# Exploring side chains in a minibinder against YdaF

The target was YdaF, a putative bacterial ribosomal N-acetyltransferase.

Target sequence: MRPPTLKTDRFVIRAFEREDLLSFAKYRAHEDIARYQSWVDFSLQDAIDFFNSMDYSNFGAEGNWYQLAIASAIDGELLGDIAVHFIDKDQIEIGFTISPLHQGQDIATDAISIFLGYAFSDLKKHRTIAITDTRNQASVRLLEKLGFRREGHFIENIFFKGEWGDEYLYALLRNENKLRTQKCA

Starting binder sequence: SRTEAFYREVKEALQAMLDRSTDPDVRELIQELQEMADAFEKAGASMSEAMNQLLQHVKEREKHMKPRQLQEVANISRNLEKYAEYYGIAINVN

A model of the two together, with the target as the first chain:
């Protein structure tokens, strides 16, 4: 299938375009430096290589990850991205990053909420998961605000940048997302 | 270089996982991944080629694991996927 174009008044969720790559490299490099103090930065060439390696023609293929852009509906500026892993016909995993230059929790929350609607309604998924570092409080707050339930705490399951770390597993069912959106009405 | 850092860090994570692992079948999987990473690095394979081959190998070995082993095997995949995200590698495993 083809990747979606999900439009709102403030943003569009769509496939990456070449015009996005400089901004993508900038906020990915900034996050990496601040978070892990690594001398290995995510460069524009790395973003180009990533873009060229992504095959949107098979979007939805089980086992694969895809990245989607969150772009301003006003000027097309890249605000962030959503990563999607198609686990099986019934389940996906998501990840997300919002550029520090455009941090408003409302934009991130609203974009992910729109994407969840697409995943449950159009893709007919039963369950969406998200896995995050337990120290990433912004992601934890966002997932809980969207109604995800914490189903797991993996103790020292990831060795990353010289240390063991913990992760939370969050999940949301199609019916839970439907109830969440009805309550806000 | 960025590719040198990738291989160093992935091999460090594989070694950290091996140091803690007690299950013989899971230890063998980790050792296979270490050997593959070394071979890919020596052959000059790209980060994308190496990562996708490592993840494909984990997926294939998972088919023959017992239920008790599956959480540790999933952690190996999760760890590799975290490095794929960090280095901007598209994952295409079937």
């Amino acid at each position: 299938m083809r990747p979606p174009t999900l439009k709102t008044d403030r943003f569009v969720i769509r496939a990456f375009e070449r015009e996005d790559l400089l901004s993508f490299a900038k906020y990915r490099a900034h996050e990496d430096i601040a978070r892990y103090q690594s001398w290995v930065d995510f460069s524009l060439q790395d973003a180009i290589d990533f873009f060229n390696s992504m095959d949107y023609s098979n979007f939805g293929a089980e086992g694969n990850w895809y990245q989607l852009a969150i772009a301003s509906a006003i000027d097309g500026e890249l605000l962030g991205d959503i990563a999607v892993h198609f686990i099986d016909k019934d389940q996906i995993e998501i990840g997300f990053t919002i550029s520090p230059l455009h941090q408003g929790q409302d934009i991130a929350t609203d974009a992910i909420s729109i994407f969840l609607g697409y995943a449950f309604s159009d893709l007919k998924k039963h369950r969406t998961i998200a896995i995050t570092d337990t120290r990433n409080q912004a992601s934890v707050r966002l997932l809980e605000k969207l109604g995800f339930r914490r189903e797991g705490h993996f103790i020292e399951n990831i060795f990353f940048k010289g240390e063991w770390g913990d992760e939370y597993l969050y999940a949301l069912l199609r019916n839970e997302n439907k109830l969440r959106t009805q309550k806000c009405a | 270089s960025r590719t040198e850092a990738f291989y160093r860090e992935v091999k460090e994570a594989l070694q950290a996982m091996l140091d803690r692992s007690t299950d013989p079948d899971v230890r063998e999987l980790i050792q296979e991944l270490q050997e593959m990473a070394d071979a890919f690095e020596k052959a000059g394979a790209s980060m994308s080629e190496a990562m996708n081959q490592l993840l494909q190998h984990v997926k294939e070995r998972e088919k023959h694991m017992k239920p008790r082993q599956l959480q540790e095997v999933a952690n190996i995949s999760r760890n590799l996927e975290k490095y794929a995200e960090y280095y901007g590698i598209a994952i295409n495993v079937n």

All structures and effects on binding were computed, and none has been tested experimentally.

## Round 1

Within the binder, glutamine in place of Arg2 left predicted affinity about the same. This helix 1 position gave up a salt bridge with target Asp46 and packing on Val40, but gained a backbone hydrogen bond to Asp41 and packing on Asp41 and Phe42. The exchange apparently balanced, and the starting design remained the parent.

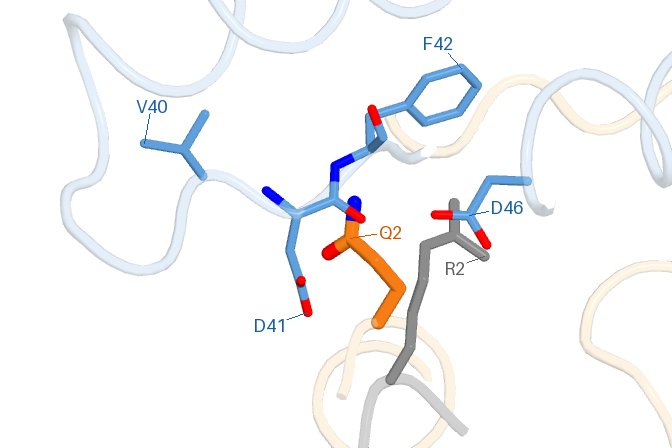
Glutamine (orange) in place of binder Arg2 (gray), with target Val40, Asp41, Phe42 and Asp46 (blue). Dashes in these pictures mark polar contacts in a single prediction; a bond that most other predictions lack is treated as absent in the text.

## Round 2

With histidine in place of Met17, predicted binding was enhanced. In helix 1, methionine had only grazed target Trp164, whereas histidine packed against it, perhaps because a flat ring suits the broad indole. This variant became the parent.

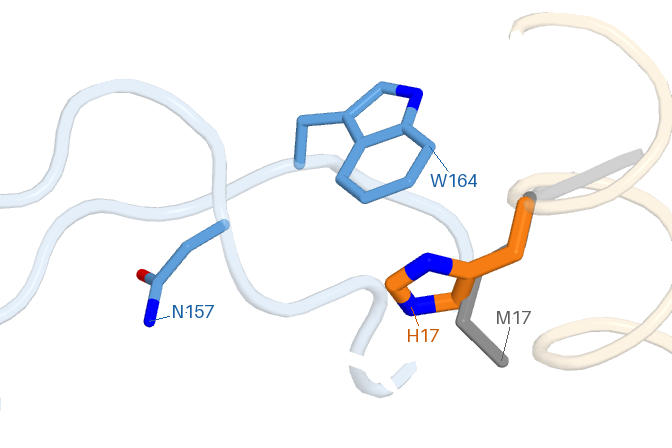
Histidine in place of Met17, with target Asn157 and Trp164.

## Round 3

With tyrosine in place of Asn79 and asparagine in place of Ala90, the modeled interaction was disfavored. Tyrosine, in helix 4, kept contact with target Ile158 but lost both packing on Phe159 and a hydrogen bond to its backbone. The new loop asparagine added hydrogen bonds to target Ser53 and the Phe50 backbone. Neither mutation could be blamed individually, and both were dropped.

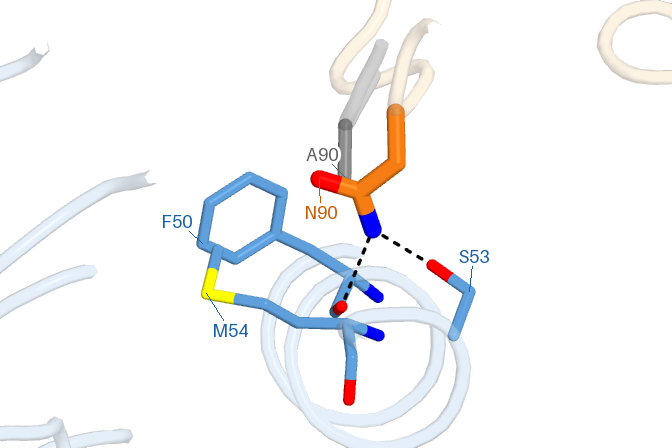
Asparagine in place of Ala90, with target Phe50, Ser53 and Met54.

## Round 4

Serine in place of Glu12 was expected to make binding neither stronger nor weaker. Both side chains merely brushed target Phe159 from helix 1, suggesting that glutamate's length and charge mattered little here. The parent stayed.

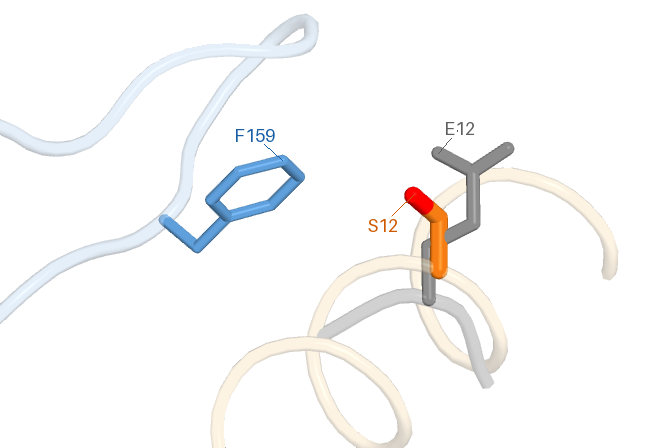
Serine in place of Glu12, with target Phe159.

## Round 5

Phenylalanine in place of Asn79 left computed binding as it was. Like tyrosine, it rested on target Ile158 and lost the hydrogen bond to the Phe159 backbone. Here, however, binder His17 formed its own bond to that backbone, possibly compensating. Asparagine was retained.

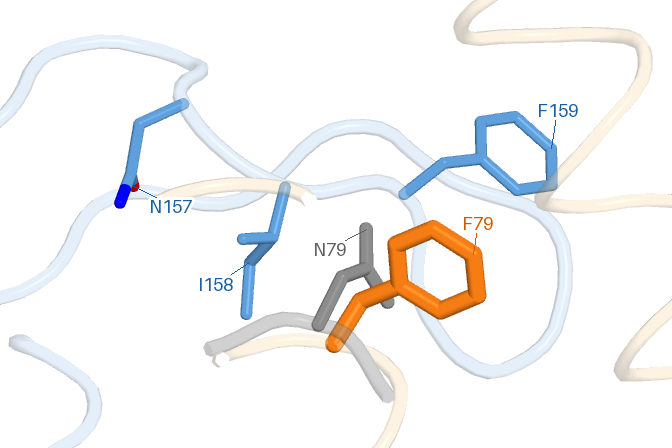
Phenylalanine in place of Asn79, with target Asn157, Ile158 and Phe159.

## Round 6

Versus the parent, the variant with methionine in place of Gln71 was predicted to bind equally well. The nonpolar side chain reached from helix 4 to pack against target Phe154, which glutamine had only skimmed. This chemically reasonable contact brought no clear advantage, and the mutation was set aside.

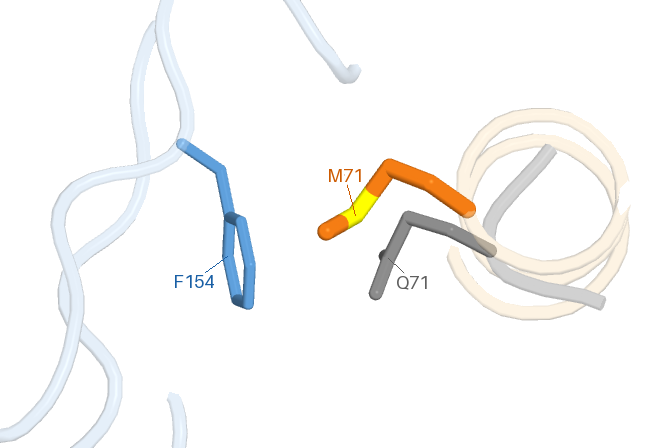
Methionine in place of Gln71, with target Phe154.

## Round 7

Aspartate in place of Glu81 and phenylalanine in place of Ile91 did not appreciably alter predicted affinity. The shorter acid in helix 4 withdrew from the like charge of target Glu93. In the loop, phenylalanine still lay against target Trp65 but lost the backbone-to-backbone hydrogen bond with it. Reduced repulsion may have offset poorer loop anchoring, and neither mutation was kept.

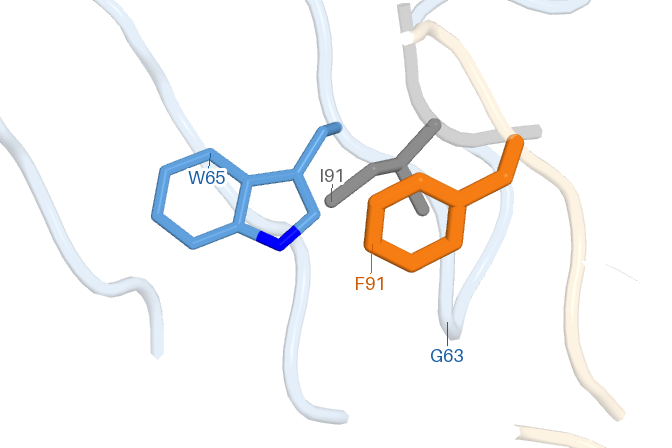
Phenylalanine in place of Ile91, with target Gly63 and Trp65.

## Round 8

With histidine in place of Ala90, modeled binding was essentially unaltered. Histidine preserved the packing on target Ser53 and Met54, reached Phe50, and hydrogen-bonded to the backbones of Ser53 and Trp65. Farther along the loop, binder Val93 lost its backbone hydrogen bond to target Asn64, perhaps canceling the gain. Alanine stayed.

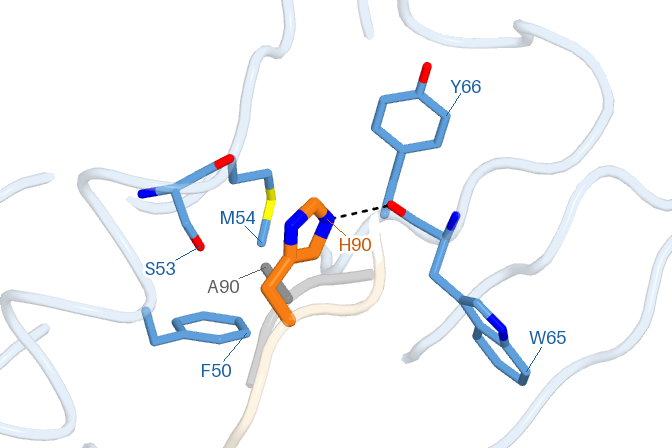
Histidine in place of Ala90, with target Phe50, Ser53, Met54 and Trp65.

## Round 9

With serine in place of Asn92, the interaction was predicted to be unaffected. The loop asparagine had made only glancing contact with target Asp55 and Asn64, and serine only with Asn64, so there was probably little to lose. The parent was retained.

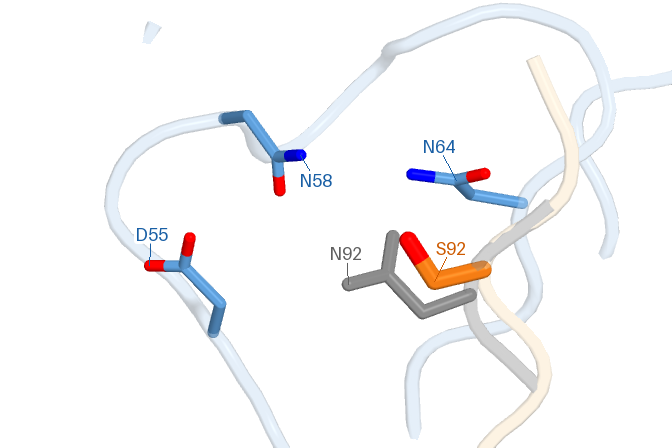
Serine in place of Asn92, with target Asp55, Asn58 and Asn64.

## Round 10

Glutamine in place of Asn79 and aspartate in place of Glu81 were expected to make binding neither stronger nor weaker. The longer amide kept the hydrogen bond to the target Phe159 backbone but no longer packed against Ile158. Aspartate again avoided target Glu93, again without net benefit to the variant. Neither mutation was carried forward.

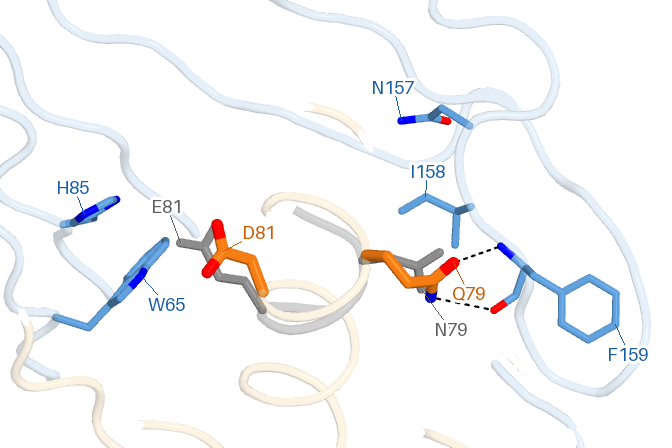
Glutamine in place of Asn79 and aspartate in place of Glu81, with target Trp65, Ile158 and Phe159.

## Round 11

Leucine in place of Tyr83 and valine in place of Ile91 left predicted binding much as it was. Leucine, in helix 4, maintained packing on target Phe160 but lost tyrosine's hydrogen bond to the Lys161 backbone. Valine preserved both packing and backbone pairing with target Trp65. Smaller hydrophobic residues seemed adequate, but the parent stayed.

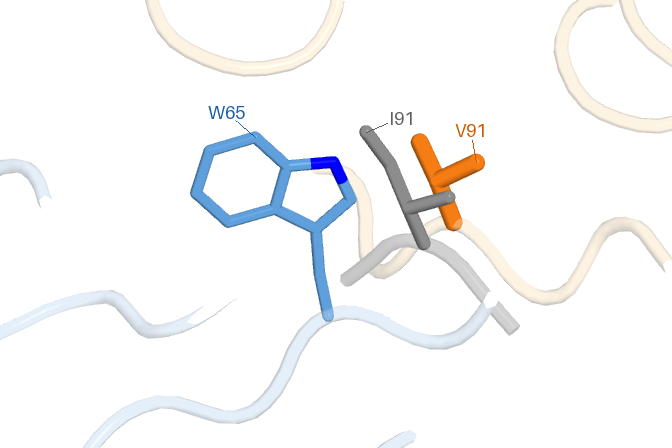
Valine in place of Ile91, with target Trp65.

## Round 12

The variant with phenylalanine in place of Arg20 was modeled as binding about as well as the parent. From helix 1, arginine had hydrogen-bonded to the target Glu156 backbone and leaned on Trp164, while phenylalanine only grazed Trp164. The contacts did not explain why these losses were tolerated. Arginine was kept.

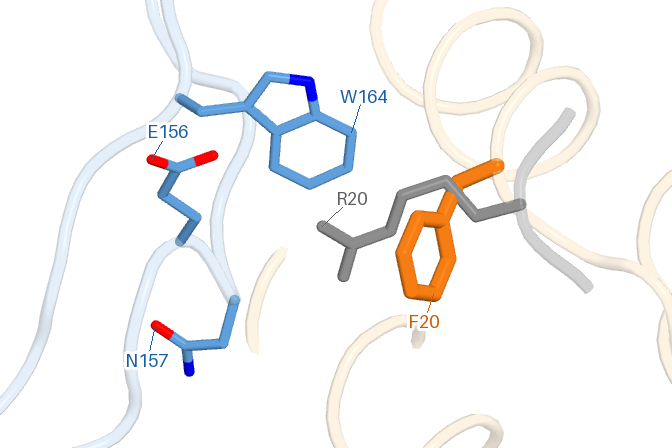
Phenylalanine in place of Arg20, with target Glu156, Asn157 and Trp164.

## Round 13

Histidine in place of Gly88 increased the binder's predicted affinity. Lacking a side chain, the loop glycine had scarcely reached target Arg28 and Phe50. Histidine packed against target Arg28 and Phe42, plausibly because its ring suited their flat guanidinium and phenyl groups. This variant became the parent.

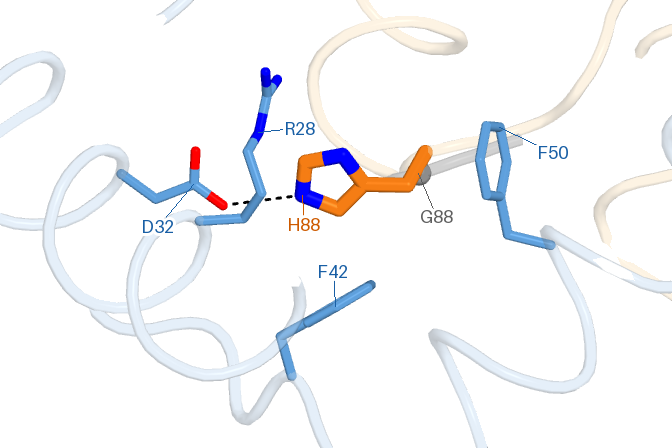
Histidine in place of Gly88, with target Arg28, Asp32, Phe42 and Phe50.

## Round 14

With asparagine in place of Gln71, computed binding was about unaltered. The shorter amide lost a faint contact with target Phe154. Together with the methionine result, this suggested that binder position 71 contributed little. Glutamine stayed.

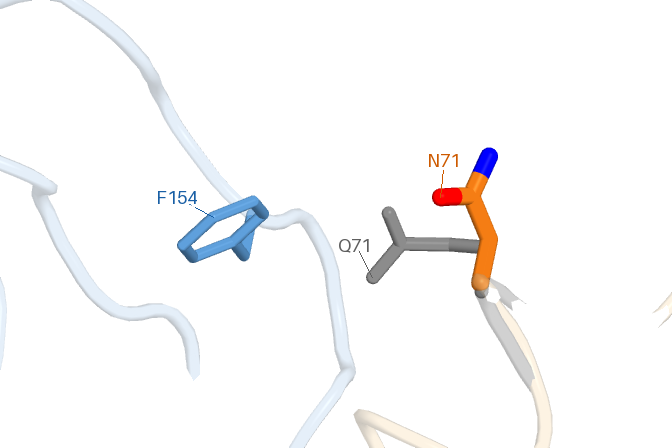
Asparagine in place of Gln71, with target Phe154.

## Round 15

With phenylalanine in place of Glu85 and leucine in place of Val93, the modeled interaction was favored. In helix 4, glutamate had hardly touched target Arg28, whereas phenylalanine settled against the nonpolar target Ala83. Leucine kept the loop's backbone hydrogen bond to target Asn64. New hydrophobic packing was a plausible explanation, although neither mutation was tested alone. Both entered the parent.

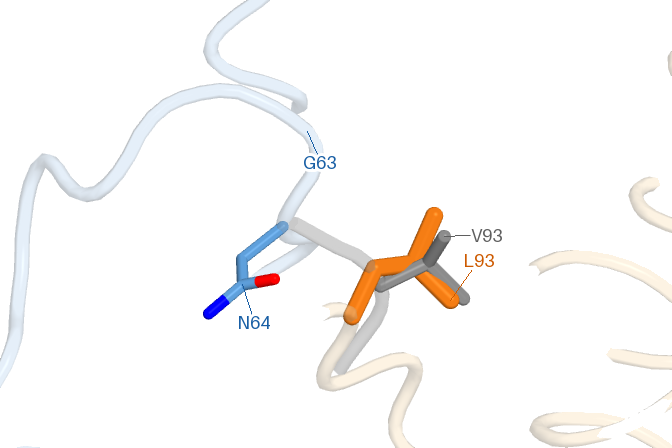
Leucine in place of Val93, with target Gly63 and Asn64.

## Round 16

Tyrosine in place of Phe85 and leucine in place of Tyr86 were expected to make binding weaker. The new tyrosine stayed against target Ala83 and added a hydrogen bond to Thr97. Leucine still met target Phe160 but lost the packing and hydrogen bond with Lys161, which also lost its salt bridge to binder Glu9. Releasing that lysine may have outweighed the new bond, though the two mutations' effects were not separated. Both were discarded.

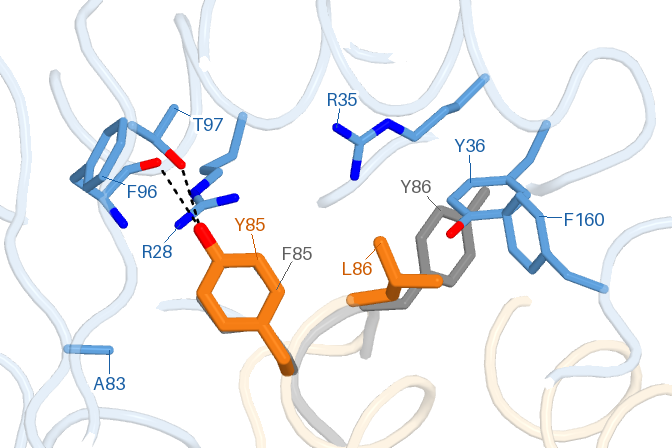
Tyrosine in place of Phe85 and leucine in place of Tyr86, with target Arg28, Ala83, Thr97 and Phe160.

## Round 17

Tyrosine in place of Ser48 and glycine in place of His88 strengthened predicted binding. From helix 3, tyrosine packed against target Ser53, which serine had barely reached. Glycine surrendered histidine's packing on target Arg28 and Phe42, while binder Phe85 and Tyr86 gained backbone hydrogen bonds to that arginine. Histidine had helped earlier, so the gain may have come from tyrosine, from a backbone able to settle differently, or from both. The pair was kept.

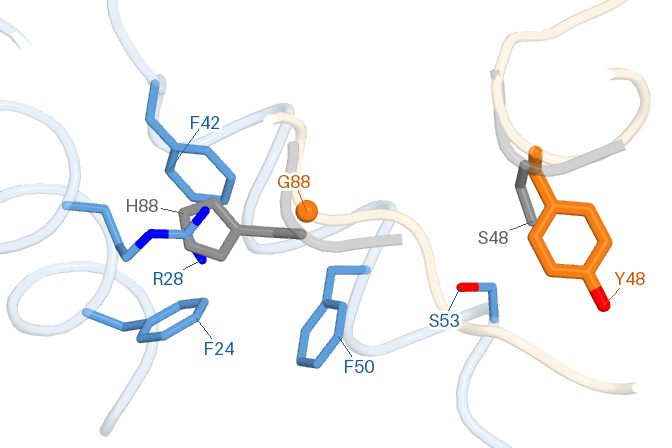
Tyrosine in place of Ser48 and glycine in place of His88, with target Arg28, Phe42, Phe50 and Ser53.

## The resulting design

The round 17 variant was the best overall and was predicted to bind far better than the starting design. It carried histidine in place of Met17, tyrosine in place of Ser48, phenylalanine in place of Glu85 and leucine in place of Val93.

Final binder sequence: SRTEAFYREVKEALQAHLDRSTDPDVRELIQELQEMADAFEKAGASMYEAMNQLLQHVKEREKHMKPRQLQEVANISRNLEKYAFYYGIAINLN

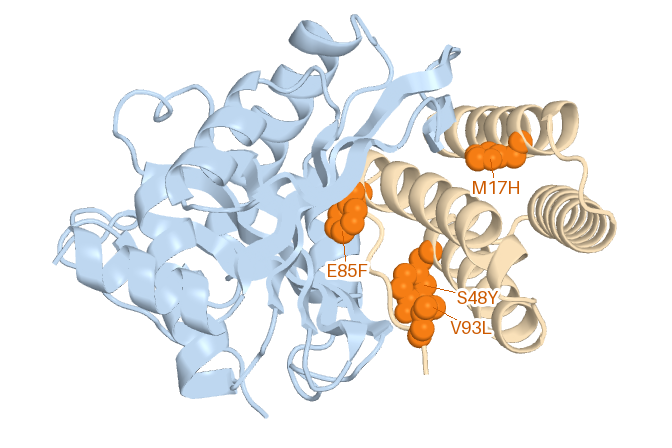
The final complex, with the target in pale blue, the binder in pale orange and the side chains that differ from the start as orange spheres.

## What YdaF wants from a binder

The predictions favored covering the target's hydrophobic strand residues Ile158, Phe159, Phe160 and Trp164. The binder did this with small Ala13 and Ala16 and the ring of His17 in helix 1, and with Asn79, Lys82, Tyr83 and Tyr86 in helix 4. An acid at binder position 9 and tyrosine at 86 held target Lys161.

The predictions also favored aromatic residues at binder positions 48 and 85, which in the final model met target Ser53 and Trp65, respectively. Each arrived with a partner mutation, glycine at 88 or leucine at 93, so the evidence supported the pairs. Target Arg28 could be engaged by histidine at binder position 88 or, with glycine there, by the nearby backbone.

The combinations to avoid, according to the models, were tyrosine at binder position 79 with asparagine at 90, and tyrosine at 85 with leucine at 86. Both added hydrogen bonds elsewhere while giving up contacts along target Phe159 to Lys161. The mutations tried at binder positions 2, 12, 20, 71 and 92 made little predicted difference.